# Reshaping a nanobody against an FeS cluster biogenesis protein

A helical tyrosine stands out on the surface of this target, an FeS cluster biogenesis domain-containing protein from Bacilli. Beside it lie an aspartate and a second tyrosine, with loops of acidic and nonpolar residues nearby.

Target sequence: MVLKITAAAQEKIQKQMTTDQALLLDLNDGVGPFSKVGFCSLDTDFRLLIVPNDADLKSYTETFDSEMGPIHYKAYTADYFDGHEVLDLDEKRQVLTLVNNSGVVDNRVPIIVFDHEKITE

Starting nanobody (VHH): QLQLVESGGGLVQAGGSLRLSCTASGSSPSMGWFRQGPGKEREFVASIRVSDSKIYYADSVKGRFTISRDNAKNTLYLQMNSLKSEDTAVYYCAAFVRTSGRAHDVHWGKGTRVTVSS

Backbone model:
């Protein structure tokens, strides 16, 4: 499956990355090592996670192909996808949005950076 | 308020079969099955997308489990064949509810226990 990432969105994400990190498109539903309730103040929303390359991705078994390399996701969350996903930047709000041919999948996709200490909690 | 009621769990010998049911009250959202084994995190089993009836399976259950839905009864089924001891878990029905132009809000049932004896 392909995820289009616009140039503006790529720039926003890249500013928060280092050289040894992986990208996840995560539904914050409490399933998987990075999807714990209370770790972020947001409700059940999509998030773009920046994680260490050596992290155990367990539940994130699927990938999009993208301009920024593979984007890992949990297989069942593809329920919200139609195969025409675009990750864009809302320039006014400076927040990522996820859209597809059916419309807005999520109008606010925060970027969350994890390190090894945050993963163990 | 959406409510999910699971049934059909029990004790079964390895190689046996079991059928789980989950009845939803209210709207007809996308639904799925998850499970949590002893000392393990909750994991995905299977789901059906409401928009086009596309089905997803975890690799560990492909070819052994079949998910289906009766839209008239608003009931989700999981036919589990060739059961293994590794399939021992509490099985949860889930509904994937959209809210106001956002994709989120997973509703969970109370679960039904499946024990596979060797």
């Amino acid at each position: 499956m392909v995820l289009k990432i616009t140039a503006a969105a790529q720039e926003k994400i890249q500013k928060q990355m280092t050289t040894d990190q992986a990208l996840l498109l995560d539904l914050n539903d409490g399933v998987g090592p990075f999807s714990k309730v209370g770790f972020c103040s947001l409700d059940t929303d999509f998030r773009l996670l920046i994680v260490p390359n050596d992290a155990d991705l367990k539940s994130y078994t699927e990938t999009f192909d993208s301009e920024m390399g593979p984007i890992h996701y949990k297989a069942y969350t593809a329920d919200y996808f139609d195969g025409h996903e675009v990750l864009d930047l809302d320039e006014k709000r400076q927040v990522l949005t996820l859209v597809n041919n059916s419309g807005v999948v999520d109008n606010r996709v925060p970027i969350i950076v994890f390190d090894h200490e945050k993963i163990t909690e | 308020q959406l409510q999910l009621v699971e049934s059909g769990g029990g004790l079964v010998q390895a190689g046996g079969s079991l059928r789980l049911s989950c009845t939803a009250s209210g709207s007809s959202p996308s639904m799925g099955w998850f499970r949590q084994g002893p000392g393990k995190e909750r994991e995905f089993v299977a789901s059906i997308r409401v928009s086009d009836s596309k089905i997803y399976y975890a690799d560990s259950v492909k070819g052994r489990f079949t998910i289906s839905r009766d839209n008239a009864k608003n009931t989700l089924y999981l036919q589990m064949n060739s059961l293994k001891s590794e399939d021992t878990a509490v099985y949860y029905c889930a509904a994937f509810v959209r809210t106001s132009g956002r994709a989120h809000d997973v509703h969970w049932g109370k679960g039904t226990r499946v024990t596979v004896s060797s």

Residues are numbered sequentially along each chain, not by an antibody scheme. All structures here are computed, and every effect comes from a model's assessment of the interface rather than from measurement.

That first tyrosine, target Y80, initially meets binder F96 and R98. Binder F34, F44 and F96 surround target Y76, while F34 and W108 cover target V31. Target D79 takes a hydrogen bond from binder S30 and rests against R49. Each mutant is built on the best design so far, called the parent sequence.

## Y56→F/R102→K

In predicted binding, this pair is neither a gain nor a loss, so the parent sequence stays. Binder Y56 only brushes the target helix, and R102, in CDR3, grazes the target's V105–N107 loop. Such marginal contacts may leave little to lose, though the mutant cannot be placed reliably.

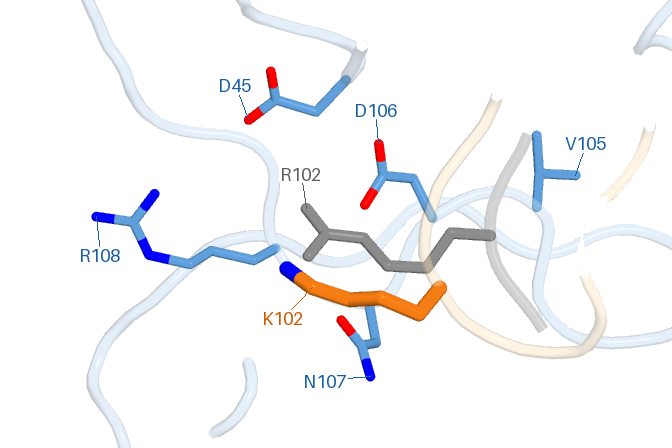
R102→K near target D45 and V105–R108, with the old side chain gray, the new one orange and target residues blue. Here and below, any dashes link polar atoms that lie close in one sampled model; the discussion ignores those that don't recur across predictions.

## S47→D/F96→Y

Compared with the parent sequence, this mutant is predicted to be worse, and its position on the target is uncertain. Binder F96 lies against target Y76 and Y80, and S47 skims Y76. A new hydroxyl or carboxylate could be costly to bury beside those rings.

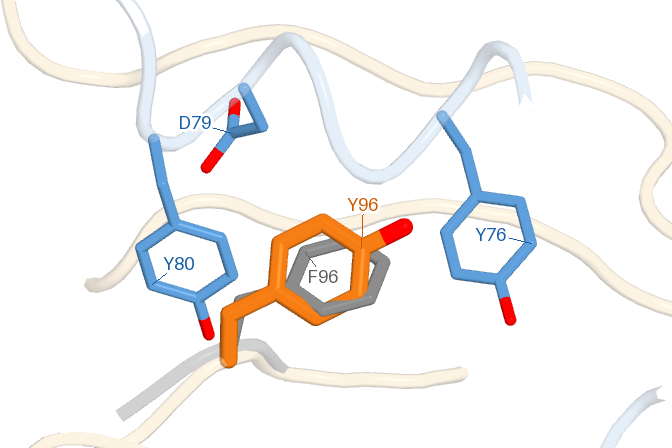
F96→Y, laid onto the earlier design's pose, beside target Y76, D79 and Y80.

## Y56→H/H104→K

With these substitutions in place, the binder plausibly binds better, according to the model. Binder H104 made only glancing contact, whereas K104 lies against target L27, F46, Y80, V105 and D106. It forms a salt bridge with D106, a hydrogen bond to the V105 backbone and a backbone-to-backbone bond with T44. Lysine seems suited to this mixed surface, offering a nonpolar stem and a charged tip.

Binder H56 also settles against target A75, and S30 against D79, so the credit cannot be divided. Both substitutions carry forward.

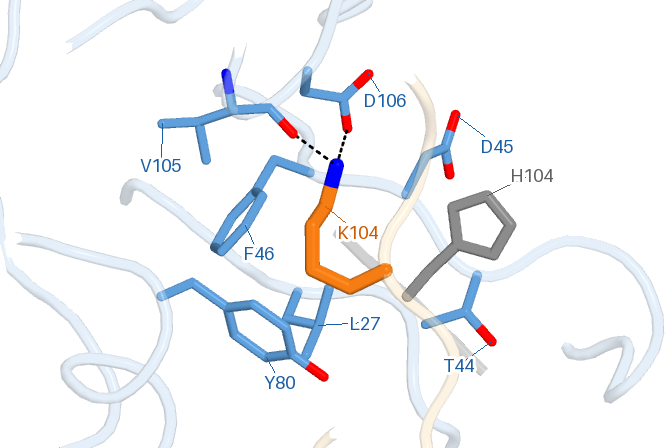
H104→K among target L27, T44, F46, Y80, V105 and D106.

## F96→I/G101→I

Against the target, this mutant is expected to perform worse than the parent sequence. Binder position 96 loses the ring that met both target tyrosines, and G101, near target V104 and N107, trades flexibility for bulk. With no dependable structure, either could be responsible.

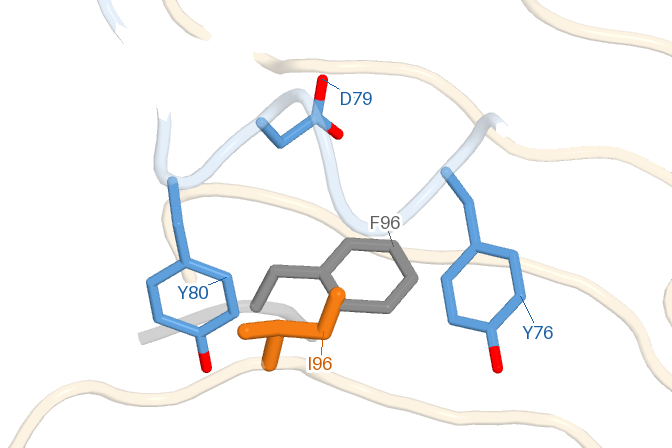
F96→I beside target Y76, D79 and Y80.

## R102→Q/K104→G

Given this pair, the nanobody is predicted to bind far worse, and no clear binding arrangement emerges. Binder R102 had only light contacts, while K104 reached from target L27 and F46 to D106. Deleting the lysine side chain is the likelier cause.

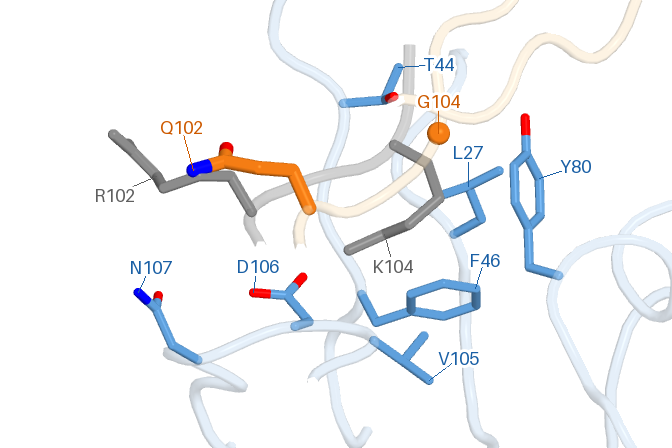
K104→G and R102→Q with target L27, F46, Y80 and V105–N107.

## S30→H/K104→D

This mutant is modelled as binding less favorably than the parent sequence, with uncertain placement. Aspartate at binder position 104 would bring negative charge toward target D106, the lysine's former partner. Histidine may also be too large to preserve the hydrogen bond from binder S30 to target D79.

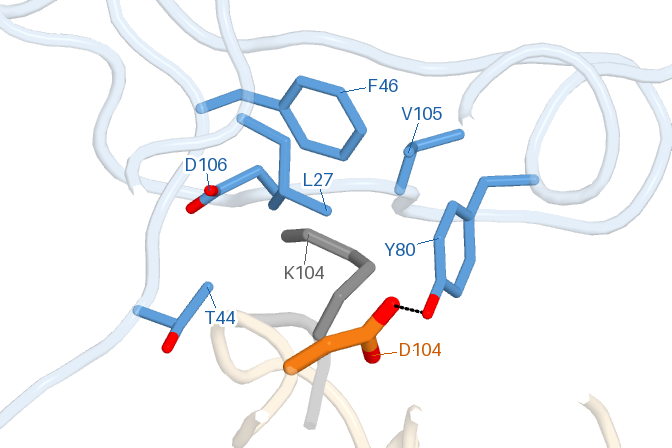
K104→D among target L27, T44, F46, Y80 and D106.

## R49→Y

For computed binding, R49→Y is no real advance or setback, and it is not kept. In the current parent sequence, binder R49 only skims target A78 and D79. Tyrosine sits closer against D79, while binder F96 gains contact with target L27 and binder V106 with target T44. Extra contacts alone do not ensure a better prediction.

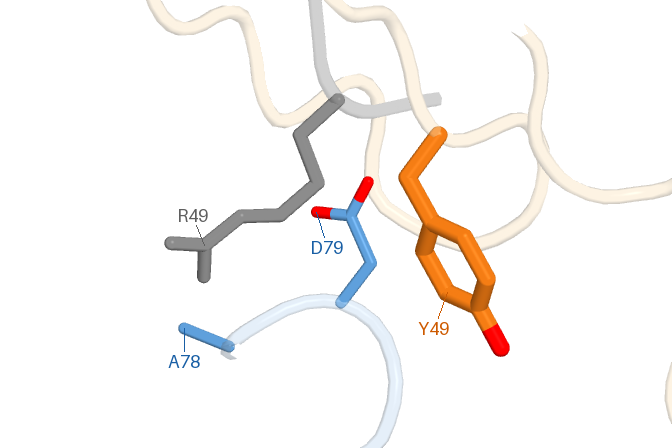
R49→Y beside target A78 and D79.

## R102→Q

Set against the parent sequence, R102→Q is predicted to be equivalent, so arginine stays. Glutamine rests on target V104 in place of faint contacts along V105–N107. Because this substitution is harmless alone, the large loss with R102→Q/K104→G points to the missing lysine.

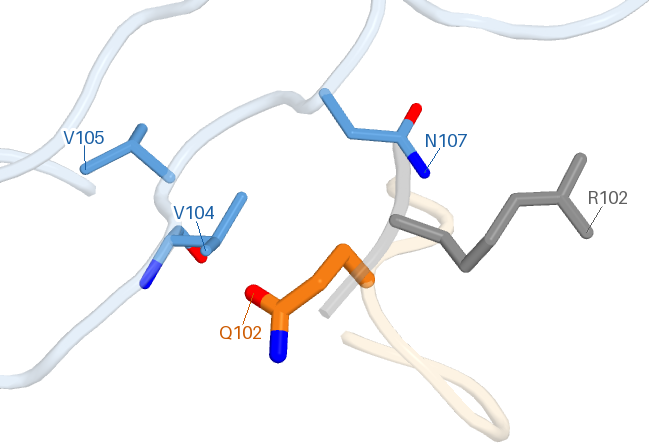
R102→Q beside target V104, V105 and N107.

## R102→I/K104→T

With this pair in place, the model suggests far worse binding and offers no reliable geometry. Threonine is short, branched and neutral, so it probably cannot span the nonpolar patch and reach target D106 as binder K104 does. Isoleucine may add to the loss.

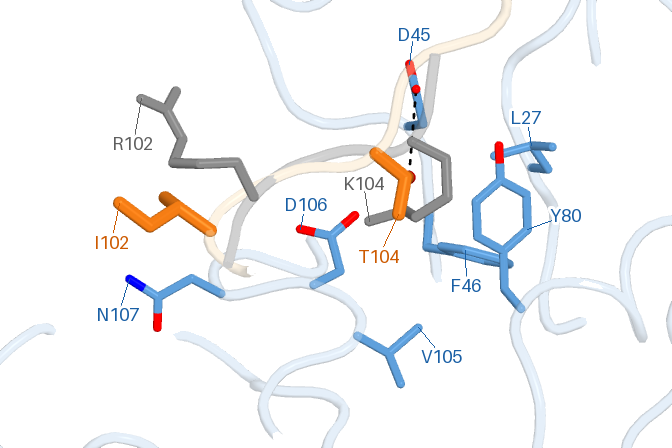
K104→T and R102→I with target L27, F46, Y80 and V105–N107.

## A103→Y/K104→H

This mutant's predicted performance falls below that of the parent sequence. Histidine lacks lysine's reach and dependable charge, and tyrosine adds bulk where binder A103 lightly met target T44 and D106. The new contacts are unresolved, so both explanations are tentative.

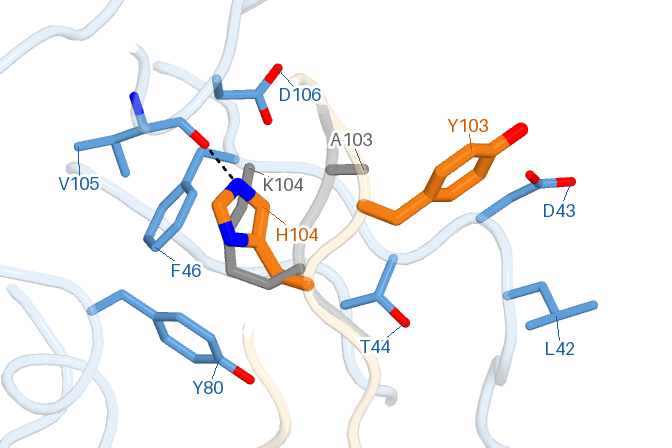
K104→H and A103→Y near target T44, F46, Y80 and D106.

## G101→A/R102→K

If the binder receives these substitutions, it is expected to bind no differently, and neither is retained. Binder A101 just reaches target V104, and K102 just reaches N107. This loosely engaged part of CDR3 appears to tolerate conservative changes.

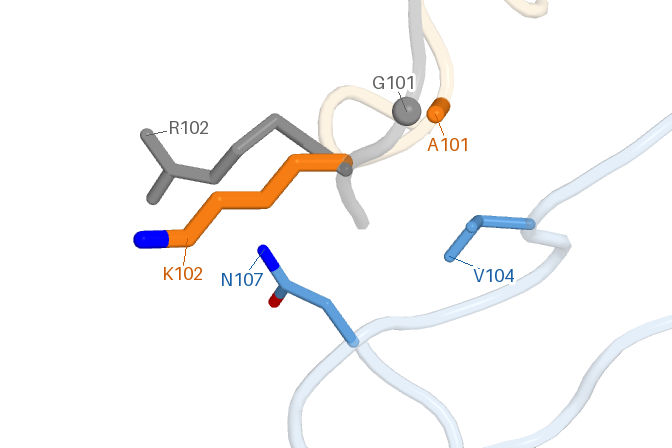
R102→K and G101→A beside target V104 and N107.

## F96→V/V106→T

In the calculations, this mutant binds far less favorably than the parent sequence and finds no convincing fit. Valine is probably too small to replace binder F96 against both target tyrosines. Threonine also makes binder position 106 more polar near target L27 and Y80, which may contribute.

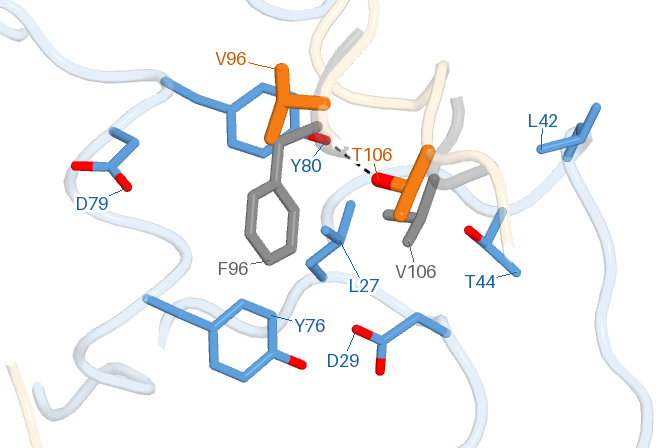
V106→T and F96→V with target L27, D29, T44, Y76 and Y80.

## R98→P/K104→H

In predicted binding, this pair is a step backward. Proline cannot reproduce the side-chain hydrogen bond that binder R98 now makes to the target Y80 backbone, and it may distort CDR3. The well-connected K104 goes too, and no trustworthy structure is available to separate the effects.

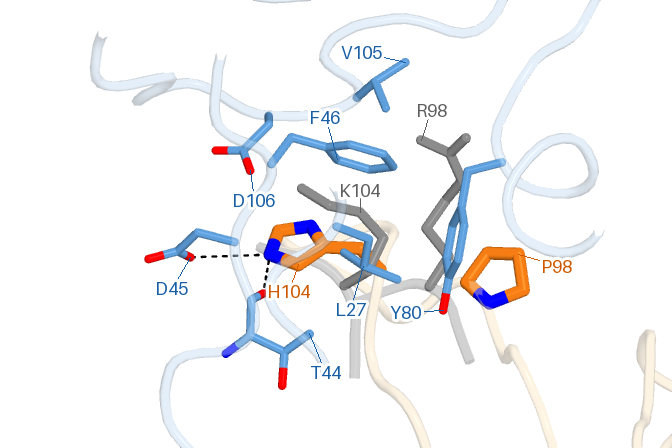
K104→H and R98→P with target T44, F46, Y80 and D106.

## P29→R

Relative to the parent sequence, the prediction for P29→R is far better. Proline, in the binder's CDR1, had no lasting target contact. Arginine lies against target Y80 and donates a hydrogen bond to the D79 backbone, a good match for a flat, charged group that can engage both rings and carbonyls.

Elsewhere, binder H56 gains contact with target Y76 and a hydrogen bond to D79, and F96 reaches target L27. This substitution alone earns the credit and joins the parent sequence.

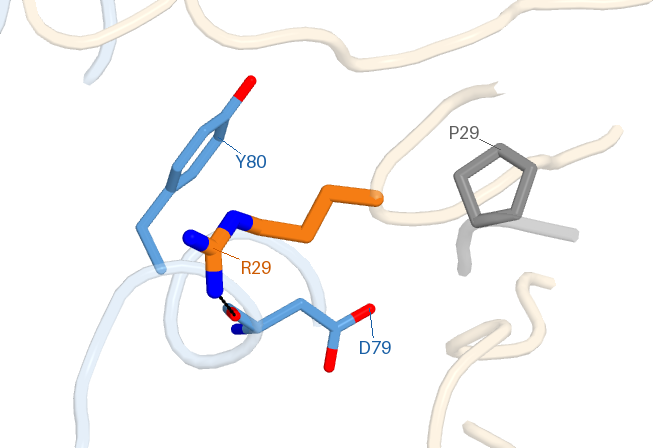
P29→R beside target D79 and Y80.

## R98→S/R102→S

With both serines in place, the model points to better binding. Beforehand, binder R98 bonds to the target V104 backbone and R102 forms a salt bridge with target D45. Both links disappear, as does binder A103's contact with target F46, and S98 merely grazes Y80.

In exchange, S102 nestles against target V104 and D106 and hydrogen-bonds to the N107 backbone. Binder K104 gains packing against target T44 and V105 and a bond to the V105 backbone. Smaller side chains may let CDR3 sit closer, and both are carried forward.

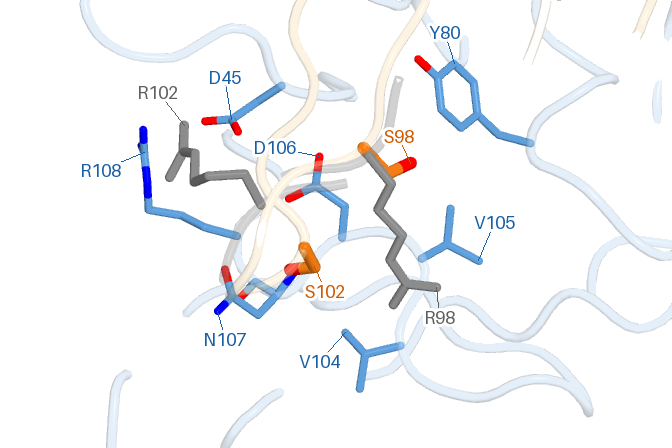
R102→S and R98→S with target D45, Y80 and V104–R108.

## S47→R/V97→I

Against the target, this mutant is predicted to fare far worse than the parent sequence, with no settled orientation. Arginine may crowd the space between binder position 47 and target Y76 and D79. Alternatively, isoleucine could shift the binder V97 backbone, which hydrogen-bonds to target Y80.

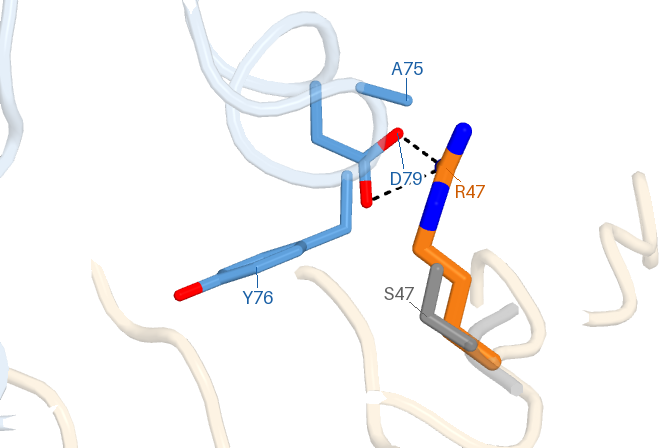
S47→R near target A75, Y76 and D79.

## H56→Y/K104→H

Given these two starting residues again, the nanobody is expected to bind far worse. Binder Y56 still meets target A75 and Y76 but lacks histidine's hydrogen bond to D79. Binder H104 loses packing against target L27 and V105, yet keeps the other contacts and adds hydrogen bonds to T44 and D106. The contacts only partly explain so large a drop.

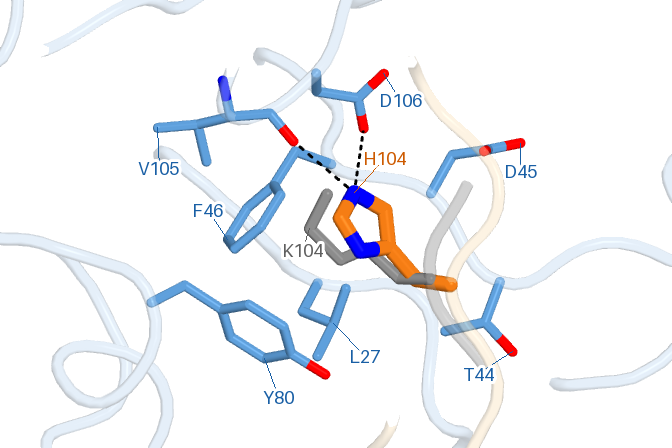
K104→H among target L27, T44, F46, Y80, V105 and D106.

## R29→K/S47→I

In the modelled complex, this mutant binds less favorably than the parent sequence. Binder K29 preserves the contact with target Y80 and bonds to the D79 backbone. Binder I47 presses on target Y76, which serine only brushed, while H56 loses its hold on Y76 and D79. Isoleucine may be displacing the histidine, though a cost from lysine cannot be excluded.

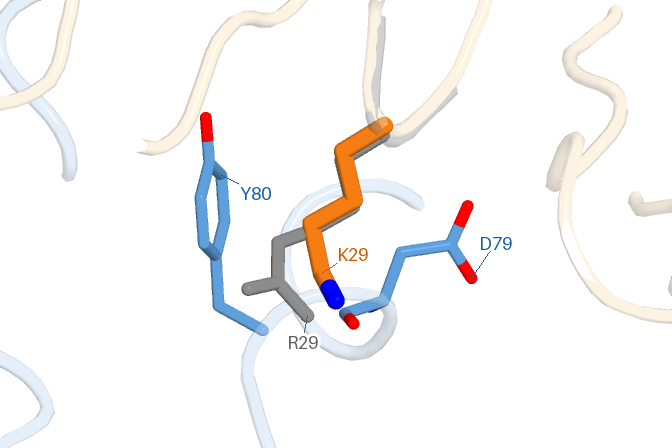
R29→K beside target D79 and Y80.

## R49→H/V106→Y

For predicted binding, this pair is a large step back, and the complex is poorly defined. Binder R49 now rests against target D79, where histidine would offer less reach and charge. Tyrosine may also be too bulky where binder V106 skimmed target D29 and T44.

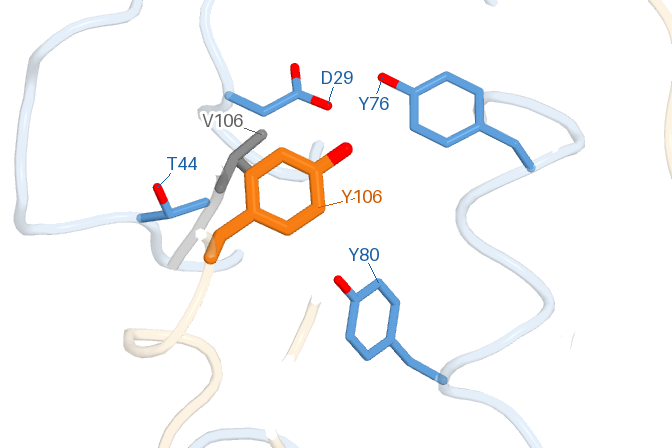
V106→Y near target D29, T44, Y76 and Y80.

## The resulting design and what the target wants

The best design carries P29→R/Y56→H/R98→S/R102→S/H104→K. It is predicted to bind far better than the starting nanobody, and its interface is modelled with confidence.

Final sequence: QLQLVESGGGLVQAGGSLRLSCTASGSSRSMGWFRQGPGKEREFVASIRVSDSKIHYADSVKGRFTISRDNAKNTLYLQMNSLKSEDTAVYYCAAFVSTSGSAKDVHWGKGTRVTVSS

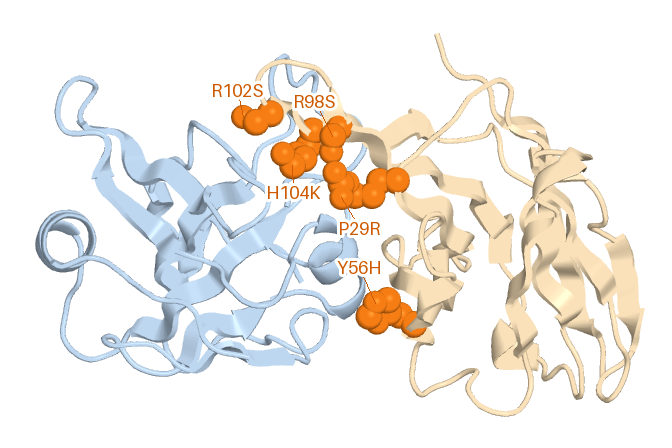
The final complex, with the target pale blue, the binder pale orange and side chains that differ from the start as orange spheres.

The predictions favor a binder that surrounds the target's helical tyrosines. Binder F34, F44 and F96 supply aromatic cover for Y76, with W108 on nearby V31, while R29, F96 and K104 enclose Y80. Arginine at position 29 is the clearest single gain. Target D79 is best served by polar partners, with hydrogen bonds from binder S30 and H56 and with R49 alongside.

In CDR3, the predictions favor lysine at 104, long enough to cross target L27 and F46 and bond to the V105 backbone. Serines at binder positions 98 and 102 help as a pair, although 102 tolerates other polar residues.

They disfavor replacing binder K104 or F96, putting charged or larger residues at 47, and changing V106. These warnings all come from paired substitutions, so they are firmest for K104 and more tentative elsewhere.